# Designing a minibinder for a phage gp6-like head-tail connector protein

The starting design is a 70-residue minibinder with three helices: QSPMEEFLEKLQEVKEKLLEMSIEQLEEYQDGFEEIYEVQKKHPKDEEVIEELAEVIKAIAEALEIKRNQ

It sits against a phage gp6-like head-tail connector protein from Eubacteriales: MAEAVEIKKDELFKRFCRRIKKDITSLDDVDVLTLYDFLEDAERQVIRKAYPFGATEAKAAAALKEYSHVVINVADYIYSKDGAIGETQHTVAGVTRQYGGAGVPSDFFYDIIPEVGVL

A model of the two together, with the target as the first chain:
Amino acid sequence: MAEAVEIKKDELFKRFCRRIKKDITSLDDVDVLTLYDFLEDAERQVIRKAYPFGATEAKAAAALKEYSHVVINVADYIYSKDGAIGETQHTVAGVTRQYGGAGVPSDFFYDIIPEVGVL
Amino acid sequence: QSPMEEFLEKLQEVKEKLLEMSIEQLEEYQDGFEEIYEVQKKHPKDEEVIEELAEVIKAIAEALEIKRNQ
């Protein structure tokens, strides 16, 4: 569908797929959406660490650009944790719920300098 | 005016907004900032940021004390 086509164009999604050694052209729509959910979860966590009081859309975009390496590392961790728990491809394909960010070691975020002085 | 003095003036505005928040919201902020603070102390990048985090955490704790006694 058009959503998966647009996701495949996203540069960060392409980097994520390369990191986890997935050929983006071989992914069906369910796989694309599942992997994108992991990426979005990582993005939200990075934004929250960078802007603990909350971010405008512009600040969120800047954080994702500045800390893209952290986003990729966290997304890779979420992906690997999901694979270790879900042993079959049906488990991965059938599960849209994520772990809600719980269990990502806080040391993943050591490179982030938080904005603390302003809401 | 020093950077810390400028931060503390802005922090006063934050303190006023903290008092408008629910206890649940403040507890969420407290947990989040304490986690960030511990990472920053273990991997110090900027001592000024560490000092600012400590002041924000203190402000949240003070707001919680006020609201819990209402």

The site consists mostly of target loops, one carrying Pro52 and Phe53 and another running from Tyr110 to Leu119. All three binder helices contribute side chains to this largely nonpolar surface. The binder's second helix and the loop after it also form salt bridges with target Lys49, Asp107 and Asp111.

All structures and binding effects described here are computed, not measured. Each variant carries substitutions in the binder and is compared with the baseline, meaning the best design so far.

1. Binder His43 and Lys45 both rest against target Tyr110, and Lys45 forms a salt bridge with target Asp111. Is His43→Tyr with Lys45→Phe an improvement or a regression in binding? A large predicted regression. The variant has no reliable placement on the target. Losing the charge pair may contribute, though the two substitutions cannot be judged separately.

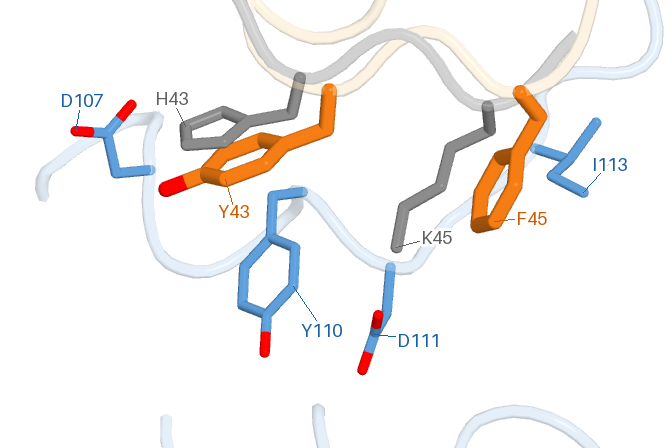
His43→Tyr and Lys45→Phe are overlaid on the earlier pose, with old side chains gray, new ones orange, and target Asp107, Tyr110, Asp111 and Ile113 blue. These views use one predicted model apiece and draw its polar contacts as dashes; some don't hold up in repeat predictions, and the text doesn't count them.

2. Binder Glu35 pairs with target Lys49 and touches target Ser106. If the binder carried Glu35→Val, would binding get stronger? No, it is predicted to weaken. No dependable bound arrangement emerges, probably because the short, uncharged valine cannot replace the salt bridge.

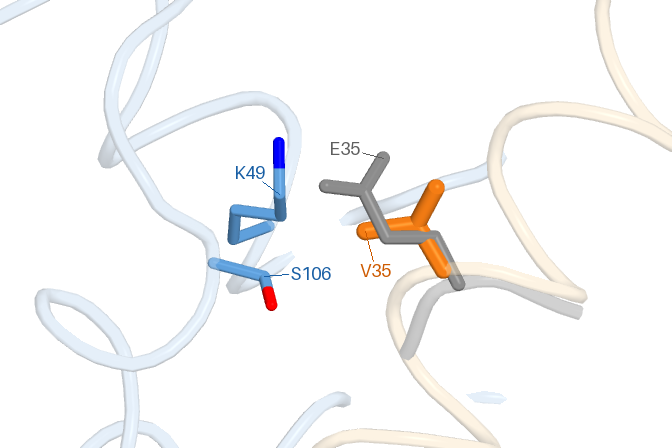
Glu35→Val is shown with target Lys49 and Ser106.

3. Binder Val14, in the first helix, touches target Phe53. Is the Val14→Ile variant a stronger binder than the baseline? Yes, it is predicted to be stronger, and it becomes the baseline. Isoleucine keeps that contact and also reaches target Gly117 and Leu119, suggesting that its extra carbon fills spare nonpolar space. Elsewhere, binder Tyr29 gains a hydrogen bond to the backbone of target Phe53, and binder Val56 meets target Val116.

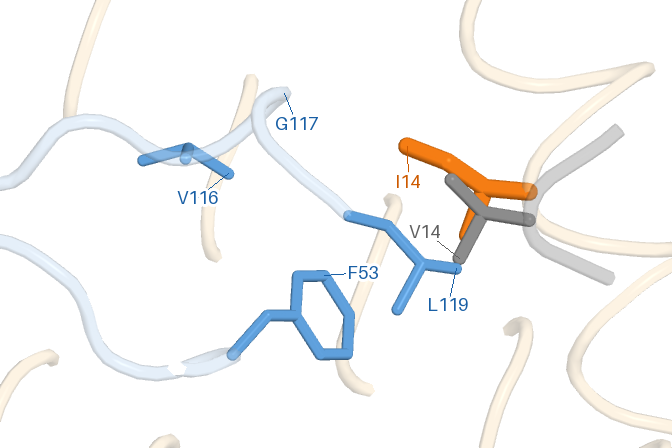
Val14→Ile is shown with target Phe53, Val116, Gly117 and Leu119.

4. Binder Phe33 lies against target Pro52 and Phe53, and binder His43 against target Tyr110. With Phe33→Met and His43→Met, would the complex be more or less stable? Much less stable, by prediction, with no clear binding mode. Flexible chains may cover these target rings less well than flat side chains do, although either substitution could be responsible.

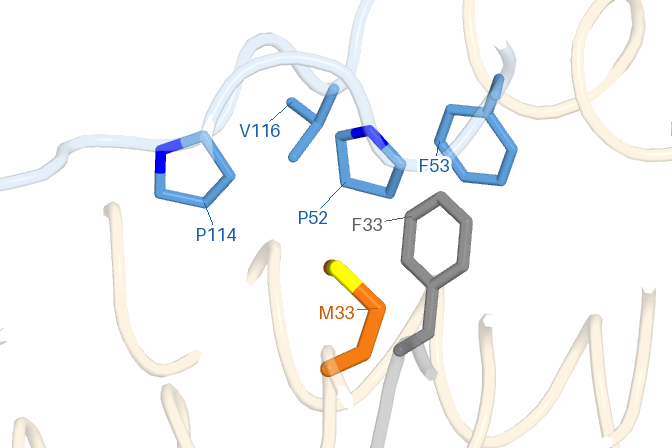
Phe33→Met is shown with target Pro52, Phe53, Pro114 and Val116.

5. Binder Gln40, in the second helix, hydrogen-bonds to the backbone of target Ile112 and touches target Pro114. Is Gln40→Arg an improvement or a regression? A large regression in predicted binding. The binder's position becomes uncertain. Arginine is longer and positively charged, and it probably fits this stretch of backbone less well than a neutral amide.

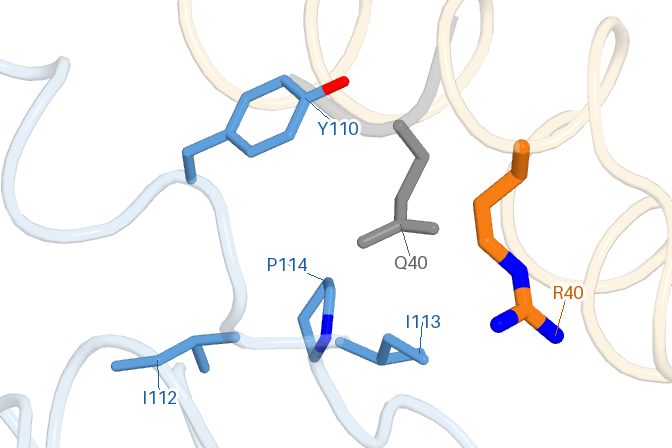
Gln40→Arg is shown with target Tyr110, Ile112, Ile113 and Pro114.

6. Binder Tyr29 contacts target Phe53, binder Ile36 sits among target Lys49, Pro52 and Pro114, and binder Leu53 meets target Pro114 and Val116. Would Tyr29→Arg, Ile36→Ala and Leu53→Met together strengthen binding? No, it is expected to weaken greatly. No convincing complex emerges. Removing a ring and shrinking a central side chain plausibly strips away nonpolar packing, but each substitution's share is unknown.

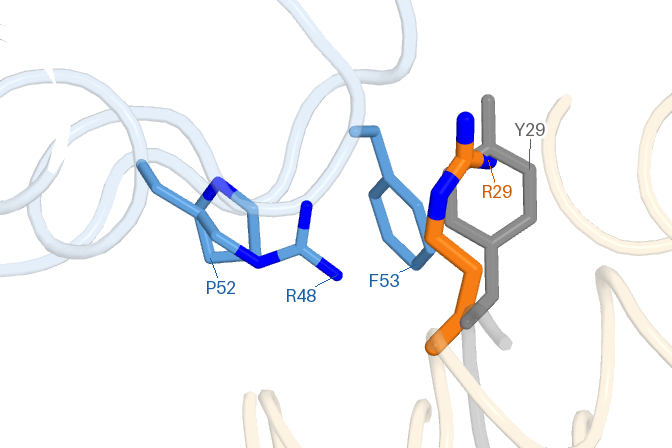
Tyr29→Arg is shown with target Arg48, Pro52 and Phe53.

7. Binder Phe7 touches target Val116, binder Phe33 covers target Pro52 and Phe53, and binder Lys42 pairs with target Asp107. Do Phe7→Ser, Phe33→Val and Lys42→His make a stronger binder? No, a far weaker one is predicted. It cannot be placed with confidence, perhaps because it gives up two large rings and a dependable positive charge at once.

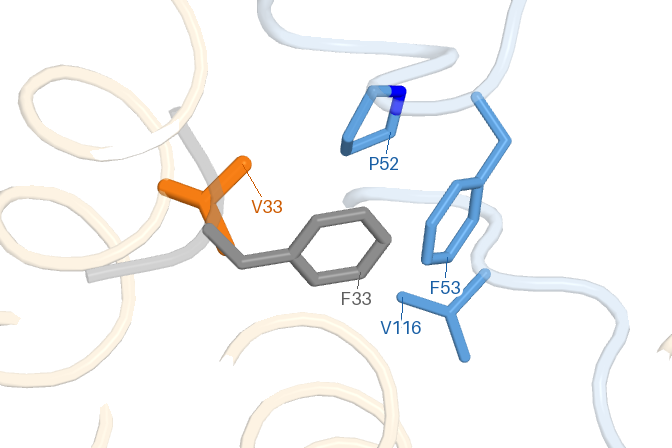
Phe33→Val is shown with target Pro52, Phe53 and Val116.

8. Along the binder's second helix, Phe33 and Ile36 share target Pro52, while Gln40 bonds to the target backbone. With Phe33→Pro, Ile36→Val and Gln40→Leu, would the complex be more or less stable? Much less stable in the computation, which leaves its geometry unresolved. Proline tends to disrupt helices, valine offers less surface, and leucine's side chain cannot hydrogen-bond. Any of these could contribute.

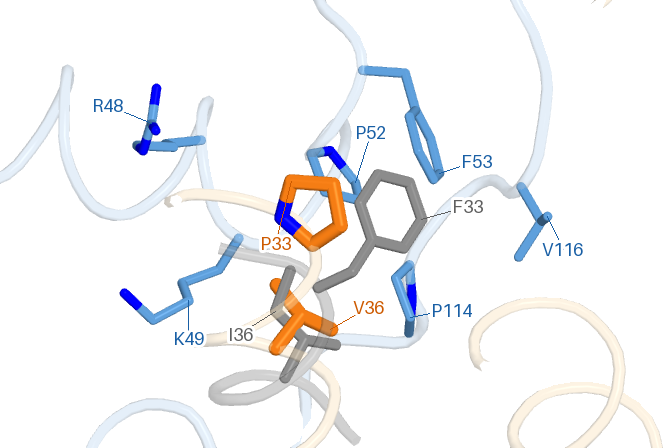
Ile36→Val and Phe33→Pro are shown with target Lys49, Pro52, Phe53 and Pro114.

9. Binder Lys17 touches target Leu119, binder Tyr29 leans on and hydrogen-bonds to target Phe53, and binder Lys42 pairs with target Asp107. Are Lys17→Phe, Tyr29→Phe and Lys42→Ile together an improvement or a regression? A large predicted regression, with no trustworthy bound structure. The added nonpolar surface apparently fails to make up for the lost polar groups, though no single cause is isolated.

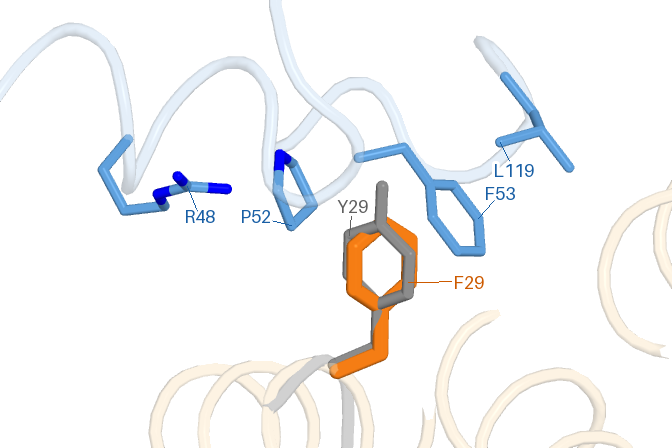
Tyr29→Phe is overlaid on the earlier pose beside target Arg48, Pro52, Phe53 and Leu119.

10. Binder Tyr29 and Phe33, a helical turn apart, both press against target Phe53. If the binder carried Tyr29→Ile and Phe33→Tyr, would binding get stronger? No, predicted binding falls sharply. The variant finds no definite seat. Losing one ring may leave a gap, or adding a hydroxyl to the other may crowd a nonpolar contact.

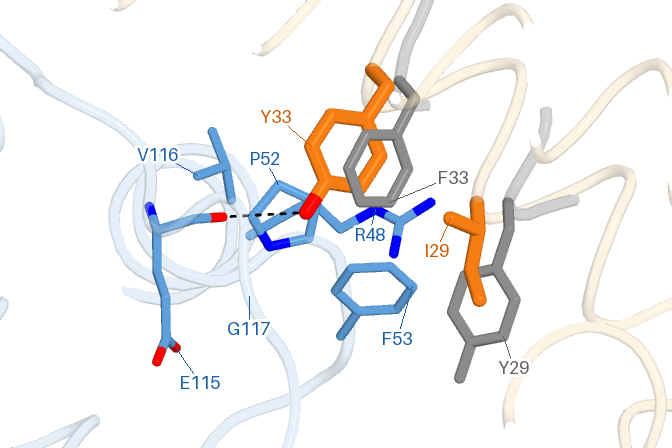
Phe33→Tyr and Tyr29→Ile are shown with target Pro52, Phe53, Glu115 and Val116.

11. Binder Lys10 only grazes target Gly117, whereas binder Tyr29 lies against target Phe53 and bonds to its backbone. Is the variant with Lys10→Met and Tyr29→Met a stronger binder? No, it is modelled as far weaker, with an uncertain interface. The tyrosine has more contact to lose, making it the likelier cause, though this pair cannot establish that.

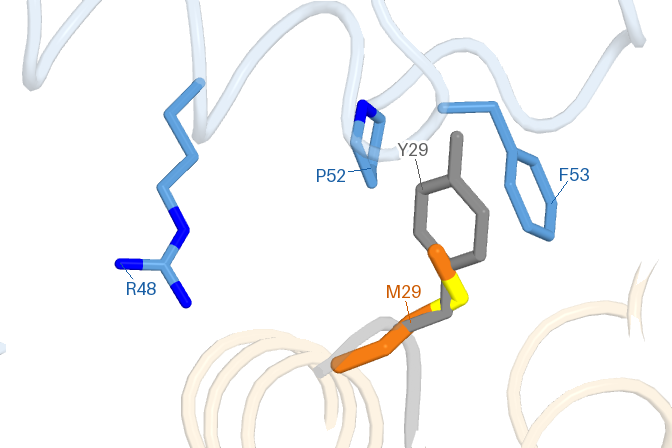
Tyr29→Met is shown with target Arg48, Pro52 and Phe53.

12. If Tyr29→Arg alone replaced that same partner of target Phe53, would the complex be more or less stable? Much less stable, according to the prediction. This single substitution is enough to leave the binder without a reliable position. Tyrosine's ring probably fits here in a way arginine cannot, and nearby target Arg48 may also repel the new charge.

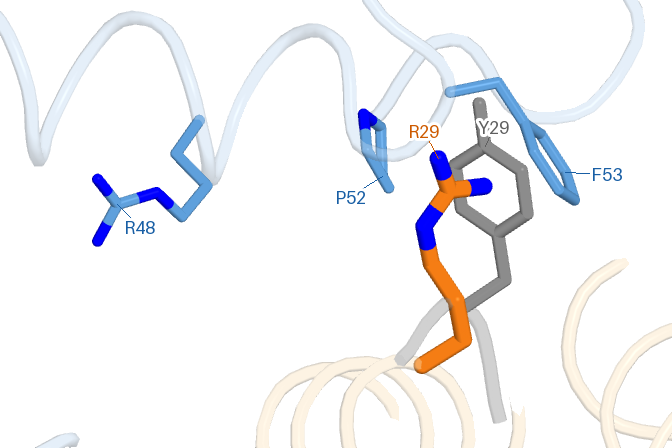
Tyr29→Arg is shown beside target Arg48, Pro52 and Phe53.

13. Binder Ile36 contacts target Lys49, Pro52 and Pro114, and binder Glu52, in the third helix, touches target Val116. Is Ile36→Leu with Glu52→Gln an improvement or a regression? A predicted improvement, and both substitutions join the baseline. The new residues keep the same partners. Binder Phe7 gains target Gly117 as binder Ile14 loses it, and binder Glu13 reaches target Leu119. Binder Tyr29 loses its hydrogen bond, and binder Leu53 leaves target Pro114. These exchanges do not clearly explain the gain. Leucine's shape may fit better, or a neutral amide may better suit a nonpolar neighbor.

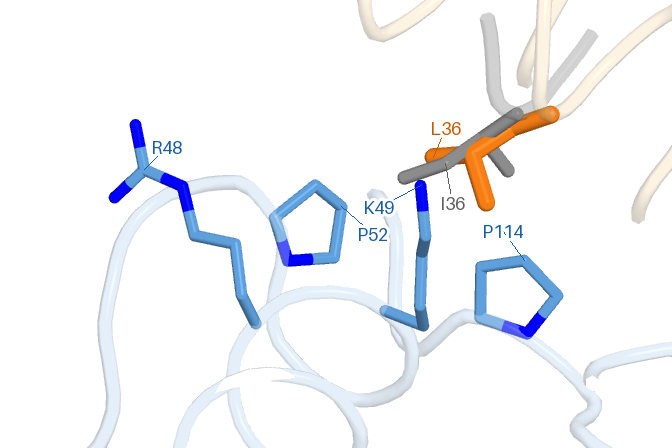
Ile36→Leu is shown with target Arg48, Lys49, Pro52 and Pro114.

14. In the binder's second helix, Gln25 and Glu28 make no lasting target contact, while Val39 touches target Ser106 and Tyr110. Would Gln25→Ala, Glu28→Ile and Val39→Ile strengthen binding? Yes, predicted binding gets stronger, and all three carry forward. Binder Ile39 keeps both contacts and adds target Phe109. Binder Glu35 gains a hydrogen bond to target Ser106, while binder Val56 loses target Val116. Fuller packing by Ile39 is a plausible reason, but binder Ala25 and Ile28, still off the interface, could act indirectly.

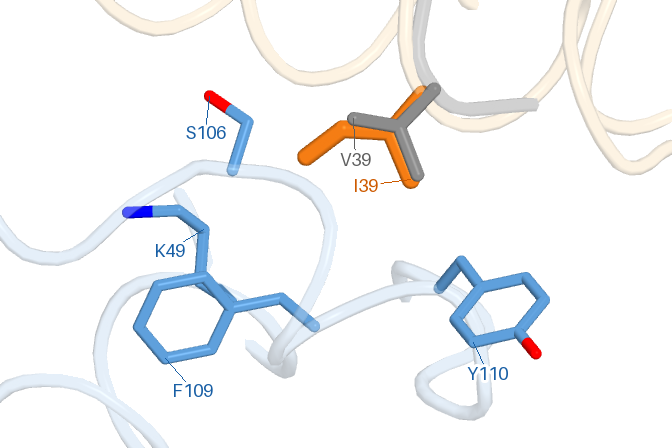
Val39→Ile is shown with target Lys49, Ser106, Phe109 and Tyr110.

15. Binder Tyr29 still rests on target Phe53. Is the Tyr29→Trp variant a stronger binder than the baseline? No, it is predicted to be far weaker. Tryptophan keeps the contact, and binder Glu13 loses target Leu119, which hardly explains so large a drop. The position may need tyrosine's particular size and shape.

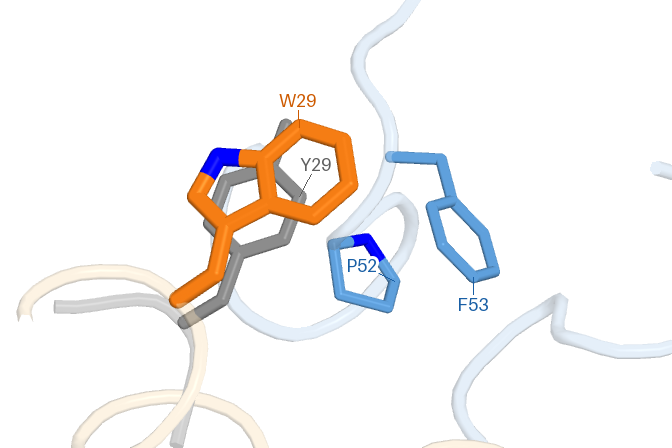
Tyr29→Trp is shown with target Pro52 and Phe53.

16. Binder Gln52 touches target Val116. With Gln52→Arg, would the complex be more or less stable? Much less stable, as modelled. Arginine still reaches that valine, while binder Glu13 again parts from target Leu119. The contacts leave the size of the loss unexplained, though a long, positive side chain may suit this spot less than glutamine or glutamate.

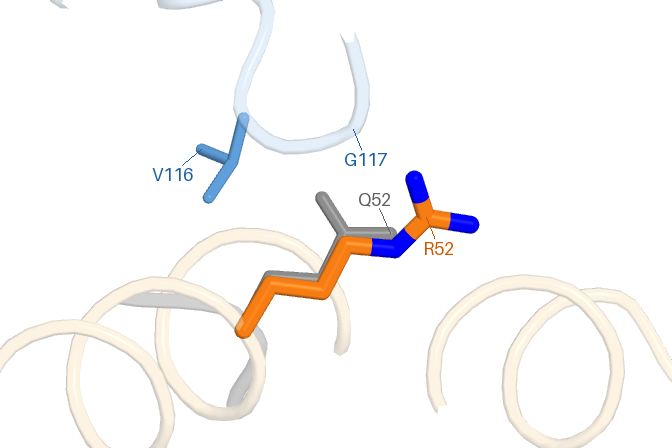
Gln52→Arg is shown with target Val116 and Gly117.

17. Binder His43 lies against target Tyr110, and binder Leu53 against target Val116. Is His43→Met with Leu53→Ile an improvement or a regression? A regression in predicted binding. Both positions keep their partners, but binder Lys42 trades its salt bridge with target Asp107 for contact with target Tyr110, and binder Glu35 loses its hydrogen bond to target Ser106. Those polar losses may account for the decline.

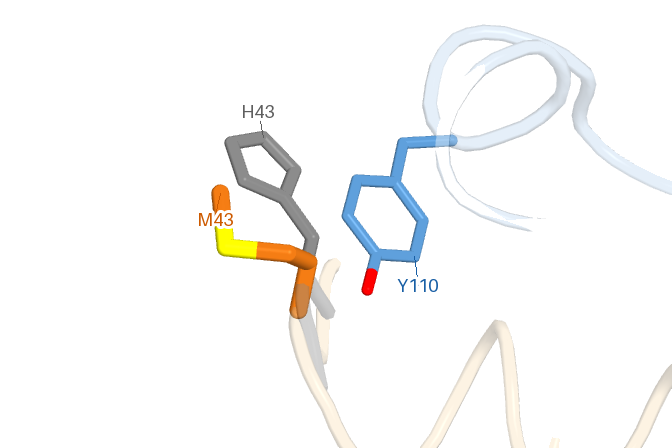
His43→Met is shown with target Tyr110.

18. Binder Lys17 has no consistent contact in this baseline, while binder Gln40 engages target Pro114 and the backbone of target Ile112. Would Lys17→Arg and Gln40→Lys strengthen binding? No, it is computed to weaken greatly. Binder Arg17 hydrogen-bonds to the target backbone at Leu119, as does binder Lys40 at target Tyr110 and Ile112, and binder Tyr29 regains its own bond. However, Lys40 misses target Pro114, binder Glu35 leaves target Ser106, and binder Glu13 leaves target Leu119. The new bonds may not repay the lost packing and the cost of drawing charges out of water.

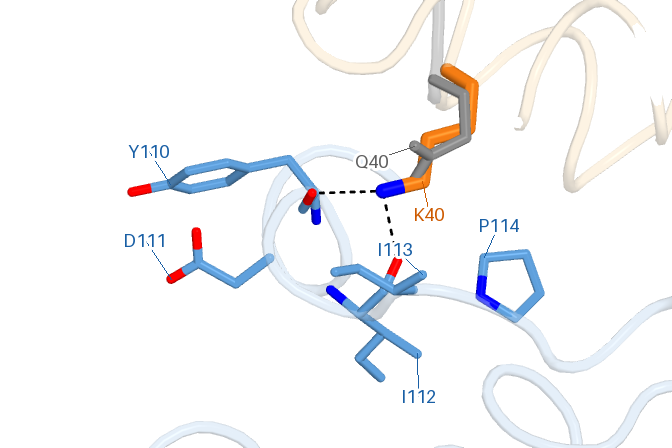
Gln40→Lys is shown with target Tyr110, Asp111, Ile112 and Pro114.

19. Binder Lys17 remains without a regular partner, and binder Phe33 covers target Pro52 and Phe53. Do Lys17→Tyr and Phe33→Trp make a stronger binder? No, the prediction is for a far weaker one, with no well-defined complex. Tryptophan may be too bulky here, although an effect of the new tyrosine cannot be excluded.

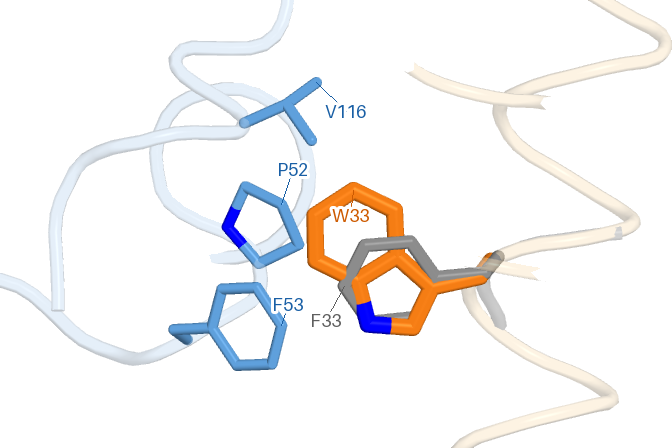
Phe33→Trp is overlaid on the earlier pose beside target Pro52, Phe53 and Val116.

The best design overall is variant 14: QSPMEEFLEKLQEIKEKLLEMSIEALEIYQDGFEELYEIQKKHPKDEEVIEQLAEVIKAIAEALEIKRNQ

It carries Val14→Ile, Gln25→Ala, Glu28→Ile, Ile36→Leu, Val39→Ile and Glu52→Gln. It is predicted to bind far better than the starting design, and its interface is modelled with confidence.

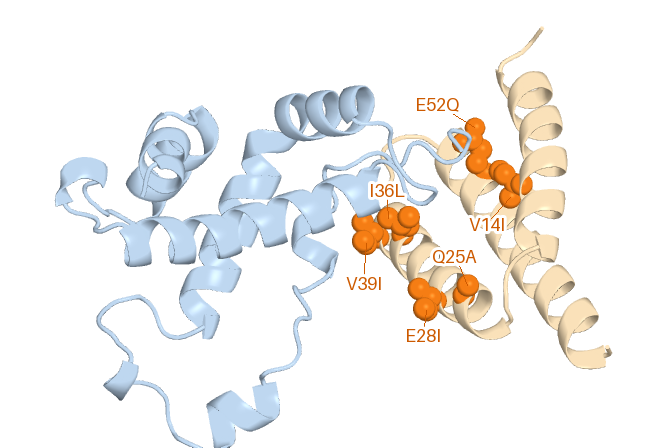
The final complex is shown with the target pale blue, the binder pale orange, and side chains that differ from the start as orange spheres.

Against this target, the predictions favor a closely fitted nonpolar face refined by small changes. Binder Ile14, Tyr29, Phe33 and Val56 gather around target Phe53, and binder Leu36 spans target Lys49, Pro52 and Pro114. Binder Ile39 reaches target Phe109 and Tyr110, with binder His43 also on that tyrosine. Binder Phe7, Val49, Gln52 and Leu53 cover the target loop around Pro114 and Val116. Medium-sized aliphatic side chains are favored at binder positions 14, 36 and 39, tyrosine at 29 and phenylalanine at 33, though only Ile14 shows a gain in isolation.

Around that face, the predictions favor neutral amides at binder positions 40 and 52, and keeping the salt bridges from binder Glu35, Lys42 and Lys45 to target Lys49, Asp107 and Asp111, respectively. The clearest things to avoid in the binder are arginine at 29, 40 or 52, tryptophan at 29 and valine at 35. Replacing binder Phe33, Lys42, His43 or Lys45 also looks unfavorable, although that evidence comes only from combined substitutions.